# Substitutions in a minibinder against a bacterial HU family DNA-binding protein

Target, a bacterial HU family DNA-binding protein: MSKVHALKKEGRFSFADLGTFSVTERAARKGRNPATGEPIKIKASKSVRFKPAPALKEQIAKVKLKK

Starting minibinder: SSPAERAIELADELVEKFGDEASEELEELKERIADAVDDSSKAEEAVEFLEVLLEIADDIKDPETVITALLTLVVFLEKNRN

This is the structural model for those sequences.
């Protein structure tokens, strides 16, 4: 069984010392075109997010990346 | 190849896959992974993490998710240097 199958079937998968991948759903909804302000329909979508393990979060916050 | 070499290859593939969307951040993170993984007791864990990340890459809609994942890996590897 692949870890990706677990993510898609159960909605999340954890790497113990690194963090958790999860599927987030956004329902179809009404929005506005930011350029014109006109109403638009926003399609339902799914995406994968990653949440770092709590033990790493403080060090992650201190990292600076070059621009 | 060694786990360190494999991790470097996987990171390179991942950065190529996300192309123009956050290339400066992703290239820096790739370089830091390469530097850290050679001197880490956790190179095999890095390989496993990067393999999963590459496998799900098409399902990641927000480049910040990839950046956060790779940054977490950098911190993890640097914390576990020999």
């Amino acid at each position: 069984m692949s870890k990706v199958h677990a993510l898609k079937k159960e909605g999340r998968f954890s790497f113990a010392d690194l963090g958790t991948f999860s599927v987030t759903e956004r329902a179809a909804r009404k929005g506005r075109n930011p350029a014109t302000g006109e109403p638009i329909k926003i399609k339902a979508s799914k995406s994968v997010r990653f949440k770092p393990a709590p033990a790493l979060k403080e060090q992650i916050a201190k990292v600076k990346l070059k621009k | 190849s060694s786990p360190a070499e494999r991790a470097i290859e996987l990171a390179d593939e991942l950065v190529e896959k996300f192309g123009d969307e956050a290339s400066e951040e992703l290239e820096e993170l790739k370089e830091r992974i390469a530097d850290a993984v050679d001197d880490s007791s956790k190179a095999e864990e890095a390989v496993e993490f990067l393999e999963v990340l590459l496998e799900i890459a098409d399902d990641i809609k927000d480049p910040e998710t990839v950046i956060t994942a790779l940054l977490t890996l950098v911190v993890f590897l640097e914390k576990n240097r020999n």

Every structure and binding outcome described here comes from computational prediction rather than measurement.

## E24H, F49M and D59Y

With E24H, F49M and D59Y present, binding is predicted to stay about level with the starting design, which remains the template. In binder helix 3, Met49 covers the same hydrophobic patch as Phe49: target Phe15, Leu18, Phe21 and Phe50. Tyr59 keeps the hydrogen bond to target Val48, which involves only backbone atoms. His24 gives up a marginal contact with target Lys67.

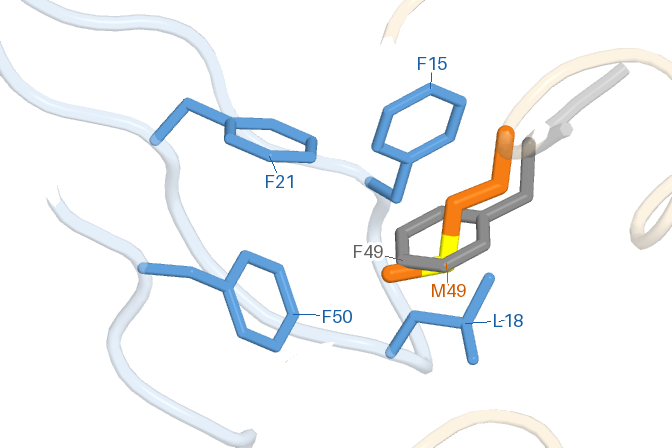
F49M beside target Phe15, Leu18, Phe21 and Phe50, with the old side chain gray, the new one orange and target residues blue. Only one of the repeated predictions is pictured each time, with dashes for its possible hydrogen bonds; the text goes by what most predictions agree on, which may be fewer bonds.

## F49L, V52T and E55W

The combination of F49L, V52T and E55W is likely a wash. Leu49 no longer reaches target Phe50, Thr52 trades target Lys3 for Phe21, and Trp55 rests on target Val4 as the glutamate does. Binder Thr65 gains a hydrogen bond to the target Val48 backbone, which may offset any lost packing.

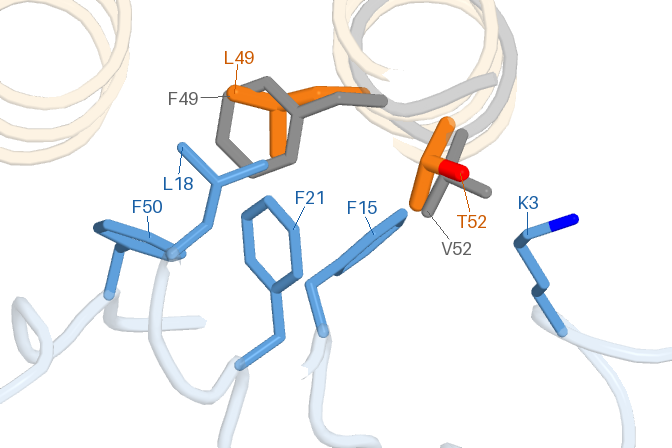
F49L and V52T with target Lys3, Phe15, Leu18, Phe21 and Phe50.

## L29E, L53R and A69L

The L29E, L53R and A69L substitutions compromise predicted affinity. Arg53 adds a contact with target Val48 and Leu69 with target Phe21. However, binder positions 25, 28 and 29 all lose target Leu65, and Glu28 loses its hydrogen bond to the target Lys66 backbone. A charge replacing Leu29 plausibly releases the target's tail from helix 2, although the other substitutions may contribute.

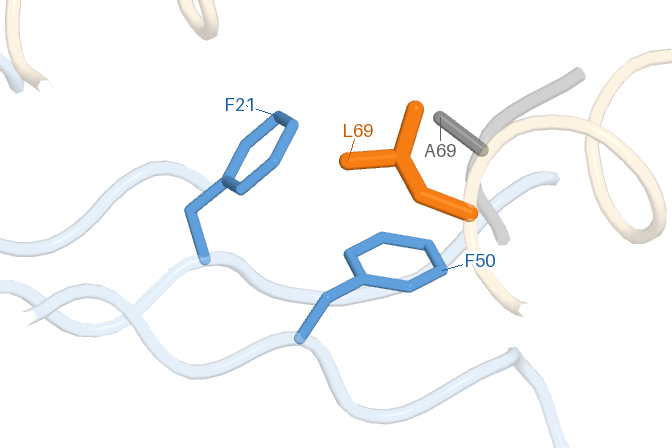
A69L with target Phe21 and Phe50.

## R32M, V52I, V75I and F76W

The R32M, V52I, V75I and F76W variant is much like the template in modelled binding. Ile52 extends to target Phe13 and Phe21, and Trp76 adds a hydrogen bond to target Asp17. Ile75 loses target Leu56, while Met32 stays peripheral. Together these mostly conservative changes appear tolerated, without a net benefit.

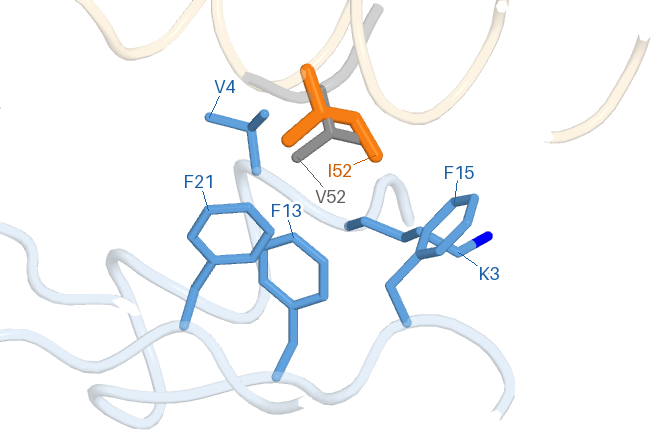
V52I with target Lys3, Val4, Phe13, Phe15 and Phe21.

## R32M, L71V, T72P and F76Y

One would expect the R32M, L71V, T72P and F76Y variant to bind more weakly than the template. Val71 and Tyr76 keep their partners and Met32 remains marginal, but Pro72 loses target Leu18. Binder Asp59 loses its backbone bond to target Val48, and binder Thr68 leaves target Pro52. Proline lacks a backbone amide hydrogen and may distort helix 4, which could explain these wider losses.

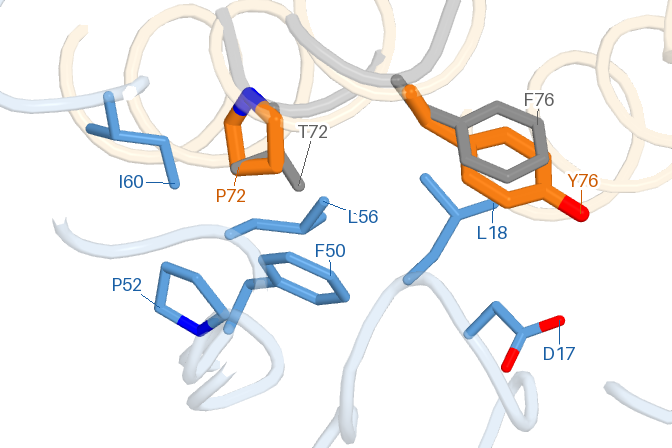
T72P and F76Y with target Asp17, Leu18, Phe50, Pro52 and Ile60.

## E48A, D59E and T65D

With E48A, D59E and T65D in place, the binder's predicted grip holds steady. Asp65 adds a salt bridge to target Arg49 and a hydrogen bond to the target Phe50 backbone. Glu59 keeps its backbone bond and also leans on target Val48, while Ala48 only grazes target Phe15. The new polar bonds may simply repay the cost of removing water from the charged groups.

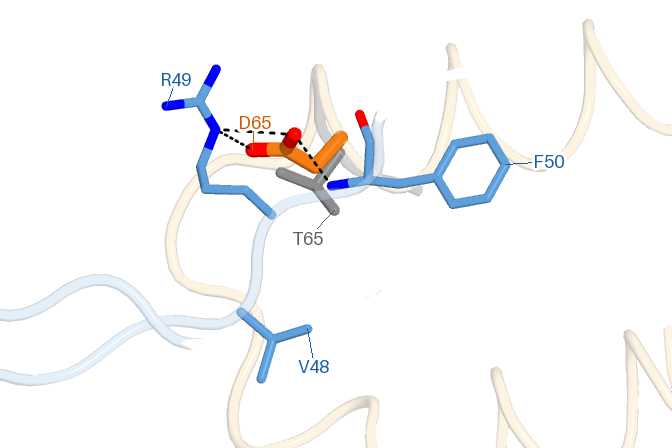
T65D with target Val48, Arg49 and Phe50.

## L29I, T72L and V75Y

Introducing L29I, T72L and V75Y is likely a major setback. The complex cannot be modelled reliably, so the new contacts are unknown. In the template, binder Leu29 meets target Leu65, while binder Thr72 and Val75 lie together against target Ile60 and its neighbors. Enlarging both helix 4 residues may crowd this surface.

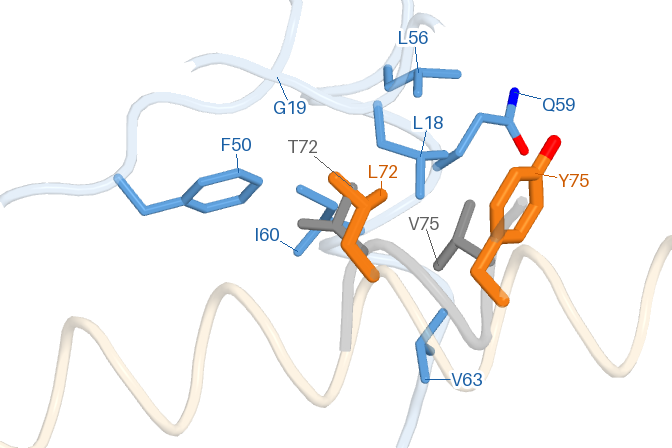
T72L and V75Y with target Leu18, Phe50, Leu56, Gln59 and Ile60.

## E25M, F49D and K79R

The E25M, F49D and K79R substitutions sharply reduce computed affinity. Met25 retains target Leu65 and Arg79 settles against target Leu56, but Asp49 loses target Phe21 and Phe50. The probable cause is the carboxylate at position 49, which is costly to bury among hydrophobic side chains.

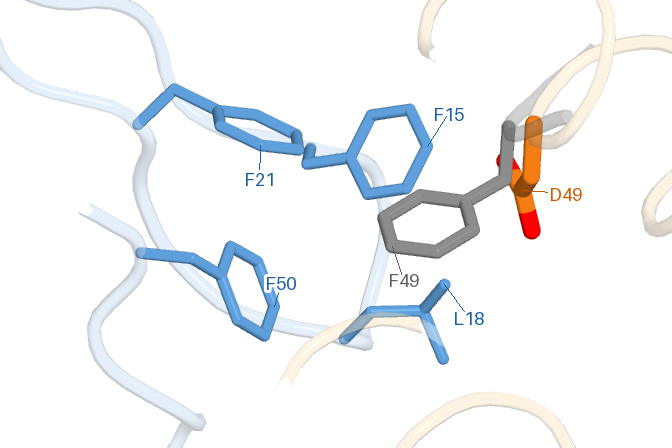
F49D with target Phe15, Leu18, Phe21 and Phe50.

## I56V, T72F, L73M and F76L

The I56V, T72F, L73M and F76L variant is predicted to be a weaker binder than the template. Phe72 leaves target Leu18 and reaches target Leu56 and Lys57, while nearby binder residues 65, 68 and 71 lose contacts. The ring may be wedging helix 4 outward. Val56 shifts from target Val4, Leu7 and Phe21 to Val48, whereas Met73 and Leu76 keep the original partners.

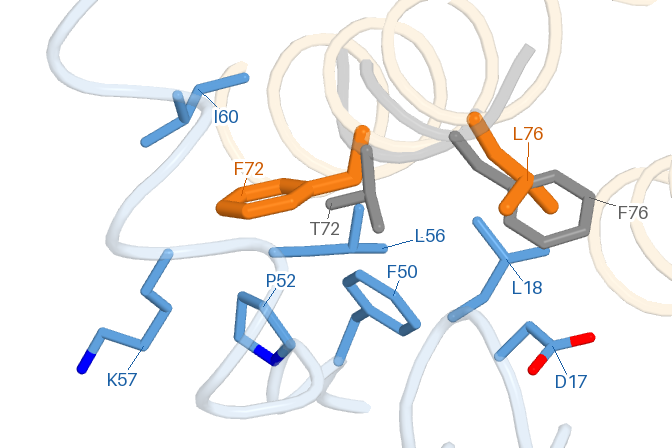
T72F and F76L with target Asp17, Leu18, Phe50, Pro52, Leu56, Lys57 and Ile60.

## E24Q, F49L, K61S and T72Y

One would expect the E24Q, F49L, K61S and T72Y variant to bind far more weakly than the template. No dependable bound arrangement emerges. Leu49 is tolerated in an earlier design, so suspicion falls on the bulky tyrosine replacing binder Thr72. Replacing binder Lys61, which contacts target Ser47, may also matter.

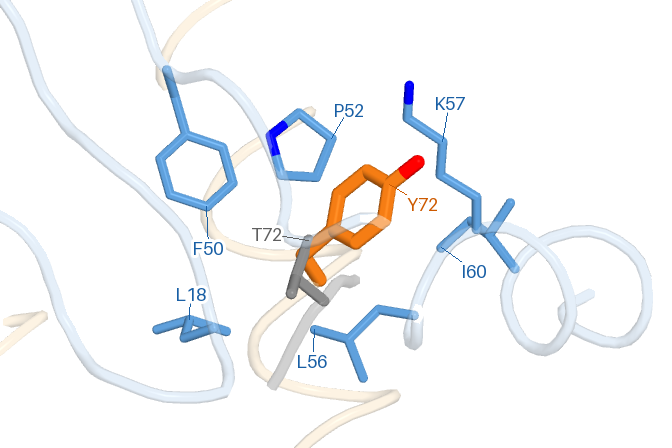
T72Y with target Leu18, Phe50, Pro52 and Ile60.

## E48L, F49W and L71Y

With E48L, F49W and L71Y present, the binder's hold is predicted to loosen greatly. Its placement on the target becomes uncertain, leaving no contacts to compare. Binder Phe49 already occupies the hydrophobic patch in the template, and binder Leu71 meets target Ile60 and Val63, so larger side chains may not fit.

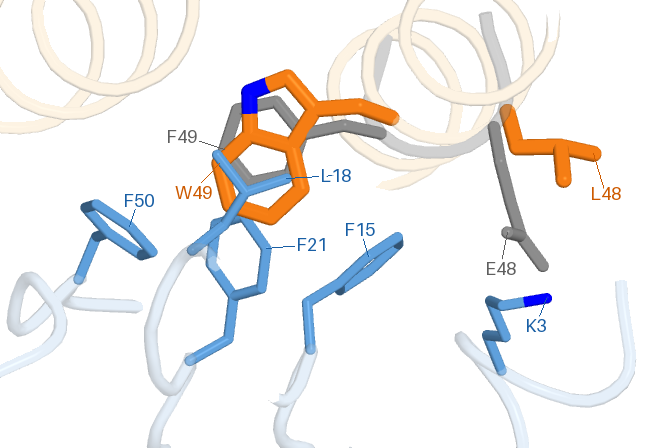
F49W and E48L with target Lys3, Phe15, Leu18, Phe21 and Phe50.

## E28Q, F49M and I56V

The combination of E28Q, F49M and I56V is likely an improvement, and it becomes the template. Gln28 keeps target Leu65 and the hydrogen bond to the target Lys66 backbone, and Met49 keeps the whole hydrophobic patch. Val56 exchanges target Leu7 and Phe21 for Val48, while binder Val52 gains target Val4 and Phe21. Slimmer side chains may let helix 3 seat better. Both F49M and I56V occur earlier in designs that bring no gain, so no single substitution can take the credit.

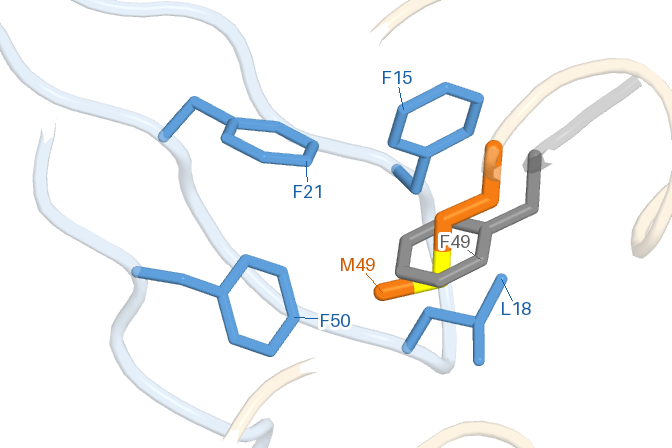
F49M with target Phe15, Leu18, Phe21 and Phe50.

## E27L, K42R, L73I and K79R

The E27L, K42R, L73I and K79R substitutions boost predicted affinity, and all pass into the template. Where the binder's loop residue Lys42 has no lasting contact, Arg42 forms a salt bridge with target Asp17. Lys79 only brushes target Leu56, whereas Arg79 lies against it and hydrogen bonds to target Gln59. Leu27 stays off the interface and Ile73 remains marginal. The arginines, whose broad guanidinium groups offer several hydrogen bond donors, are the likeliest contributors, though neither is tested alone.

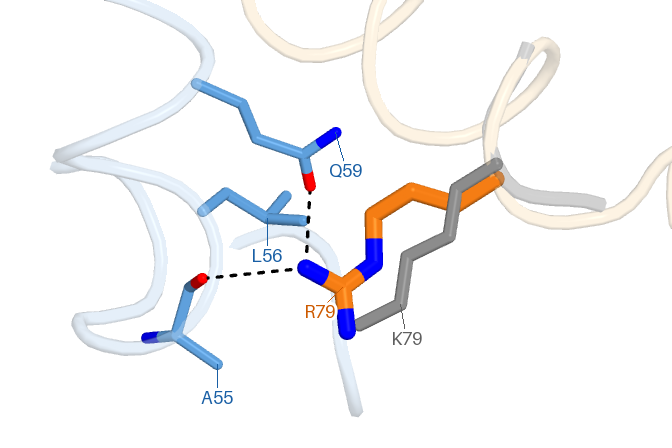
K79R with target Ala55, Leu56 and Gln59.

## E9R, E24H and L71M

The E9R, E24H and L71M variant differs little from the template in predicted binding and is not retained. Met71 keeps target Ile60 and Val63 and adds Leu65, while His24 has only a glancing contact with target Lys67, against which Glu24 packs. These changes may cancel. Arg9 does not engage the target.

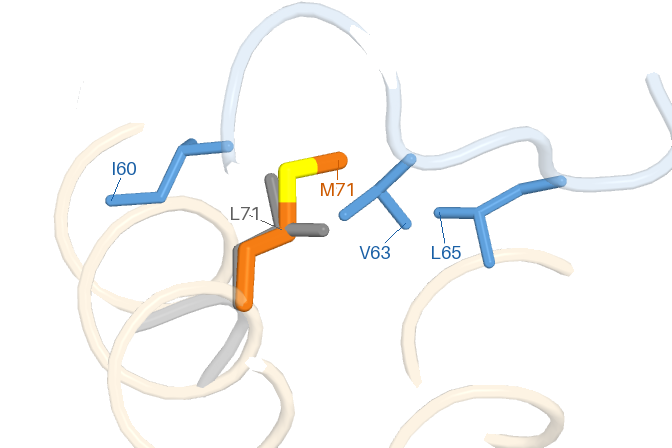
L71M with target Ile60, Val63 and Leu65.

## E48P, D59Y and R79Y

One would expect the E48P, D59Y and R79Y variant to bind much less tightly than the template. Pro48 loses the salt bridge that Glu48 now makes with target Lys3, Tyr79 loses the hydrogen bond to target Gln59, and Tyr59 moves from target Val48 to Val4 and Lys8. Binder Met49 also loses target Phe21 and Phe50. Since D59Y is tolerated earlier, distortion of helix 3 by proline is a plausible cause.

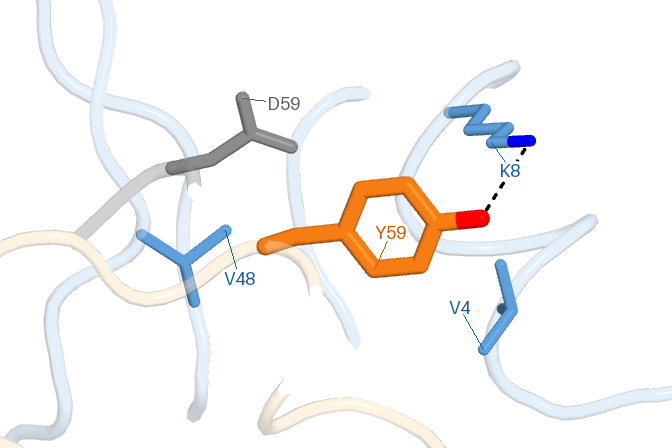
D59Y with target Val4, Lys8 and Val48.

## E45A, V52K and A69P

Once E45A, V52K and A69P are introduced, the modelled hold on the target slackens considerably. Lys52 loses target Lys3 and Val4, perhaps through repulsion from Lys3, and binder Arg42 loses its salt bridge. Pro69 keeps target Phe50 and adds Phe21 but may strain helix 4. Ala45 remains peripheral.

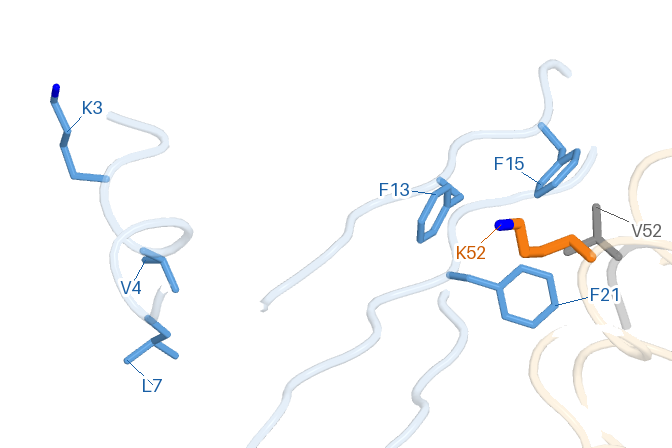
V52K with target Lys3, Val4, Phe13, Phe15 and Phe21.

## Q28E, R42K, M49F and V56I

The set of reversions Q28E, R42K, M49F and V56I is likely a large setback. Lys42 lacks the salt bridge to target Asp17, Ile56 returns to target Leu7 and Phe21, and binder Val52 loses target Val4 and Phe21. Glu28 and Phe49 keep the same partners, so contacts do not reveal their share of the loss.

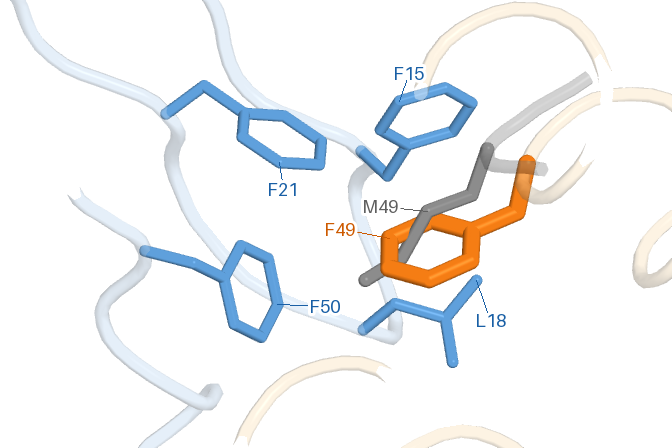
M49F with target Phe15, Leu18, Phe21 and Phe50.

## V15I, Q28E, R42K and M49F

The V15I, Q28E, R42K and M49F substitutions severely compromise predicted affinity. Binder Ile15 makes no stable target contact, and Glu28 and Phe49 again keep their partners. The salt bridge to target Asp17 disappears, and binder Glu48, Thr72 and Val75 lose packing on target Lys3, Pro52 and Leu56, respectively. Keeping binder Val56 does not rescue the design, suggesting that Gln28, Arg42 or Met49 matters, singly or together.

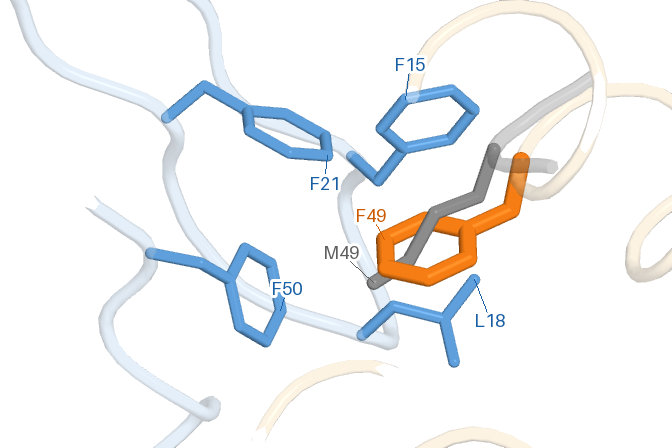
M49F beside target Phe15, Leu18, Phe21 and Phe50.

## E27L, E28Q, K42R, F49M, I56V, L73I and K79R combined

The best design carries these seven substitutions. It has a confidently modelled interface and is predicted to bind far better than the starting design.

Final sequence: SSPAERAIELADELVEKFGDEASEELLQLKERIADAVDDSSRAEEAVEMLEVLLEVADDIKDPETVITALLTIVVFLERNRN

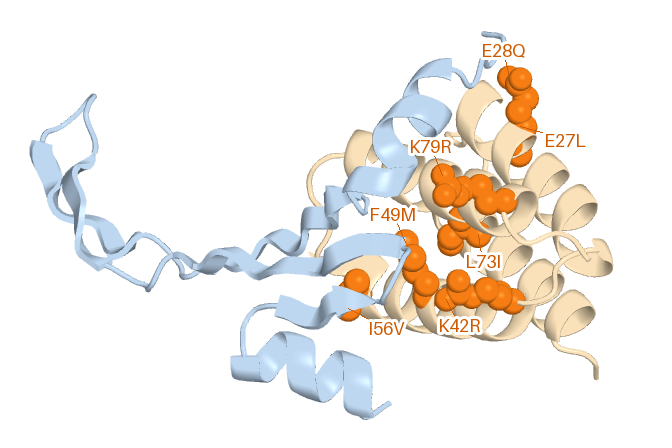
The final complex, with the target pale blue, the binder pale orange and side chains that differ from the start as orange spheres.

The predictions favor a hydrophobic center of moderate bulk. Binder Met49 covers target Phe15, Leu18, Phe21 and Phe50, supported by valines at binder positions 52 and 56. On helix 4, compact Thr72 and Val75 and an aliphatic residue at 71 suit the surface around target Ile60. Binder Gln28 and Leu29 hold the target's tail, and the backbone at binder position 59 pairs with target Val48. At the rim, the favored design uses Arg42 against target Asp17, Glu48 against target Lys3 and Arg79 against target Gln59.

Because substitutions always come in groups, advice on single positions is inferred. The predictions argue against charges at binder positions 29, 49 and 52, proline within helices 3 and 4, tryptophan at 49, and tyrosine at 71 or 75. They also favor keeping binder Thr72, since every design that replaces it fares worse.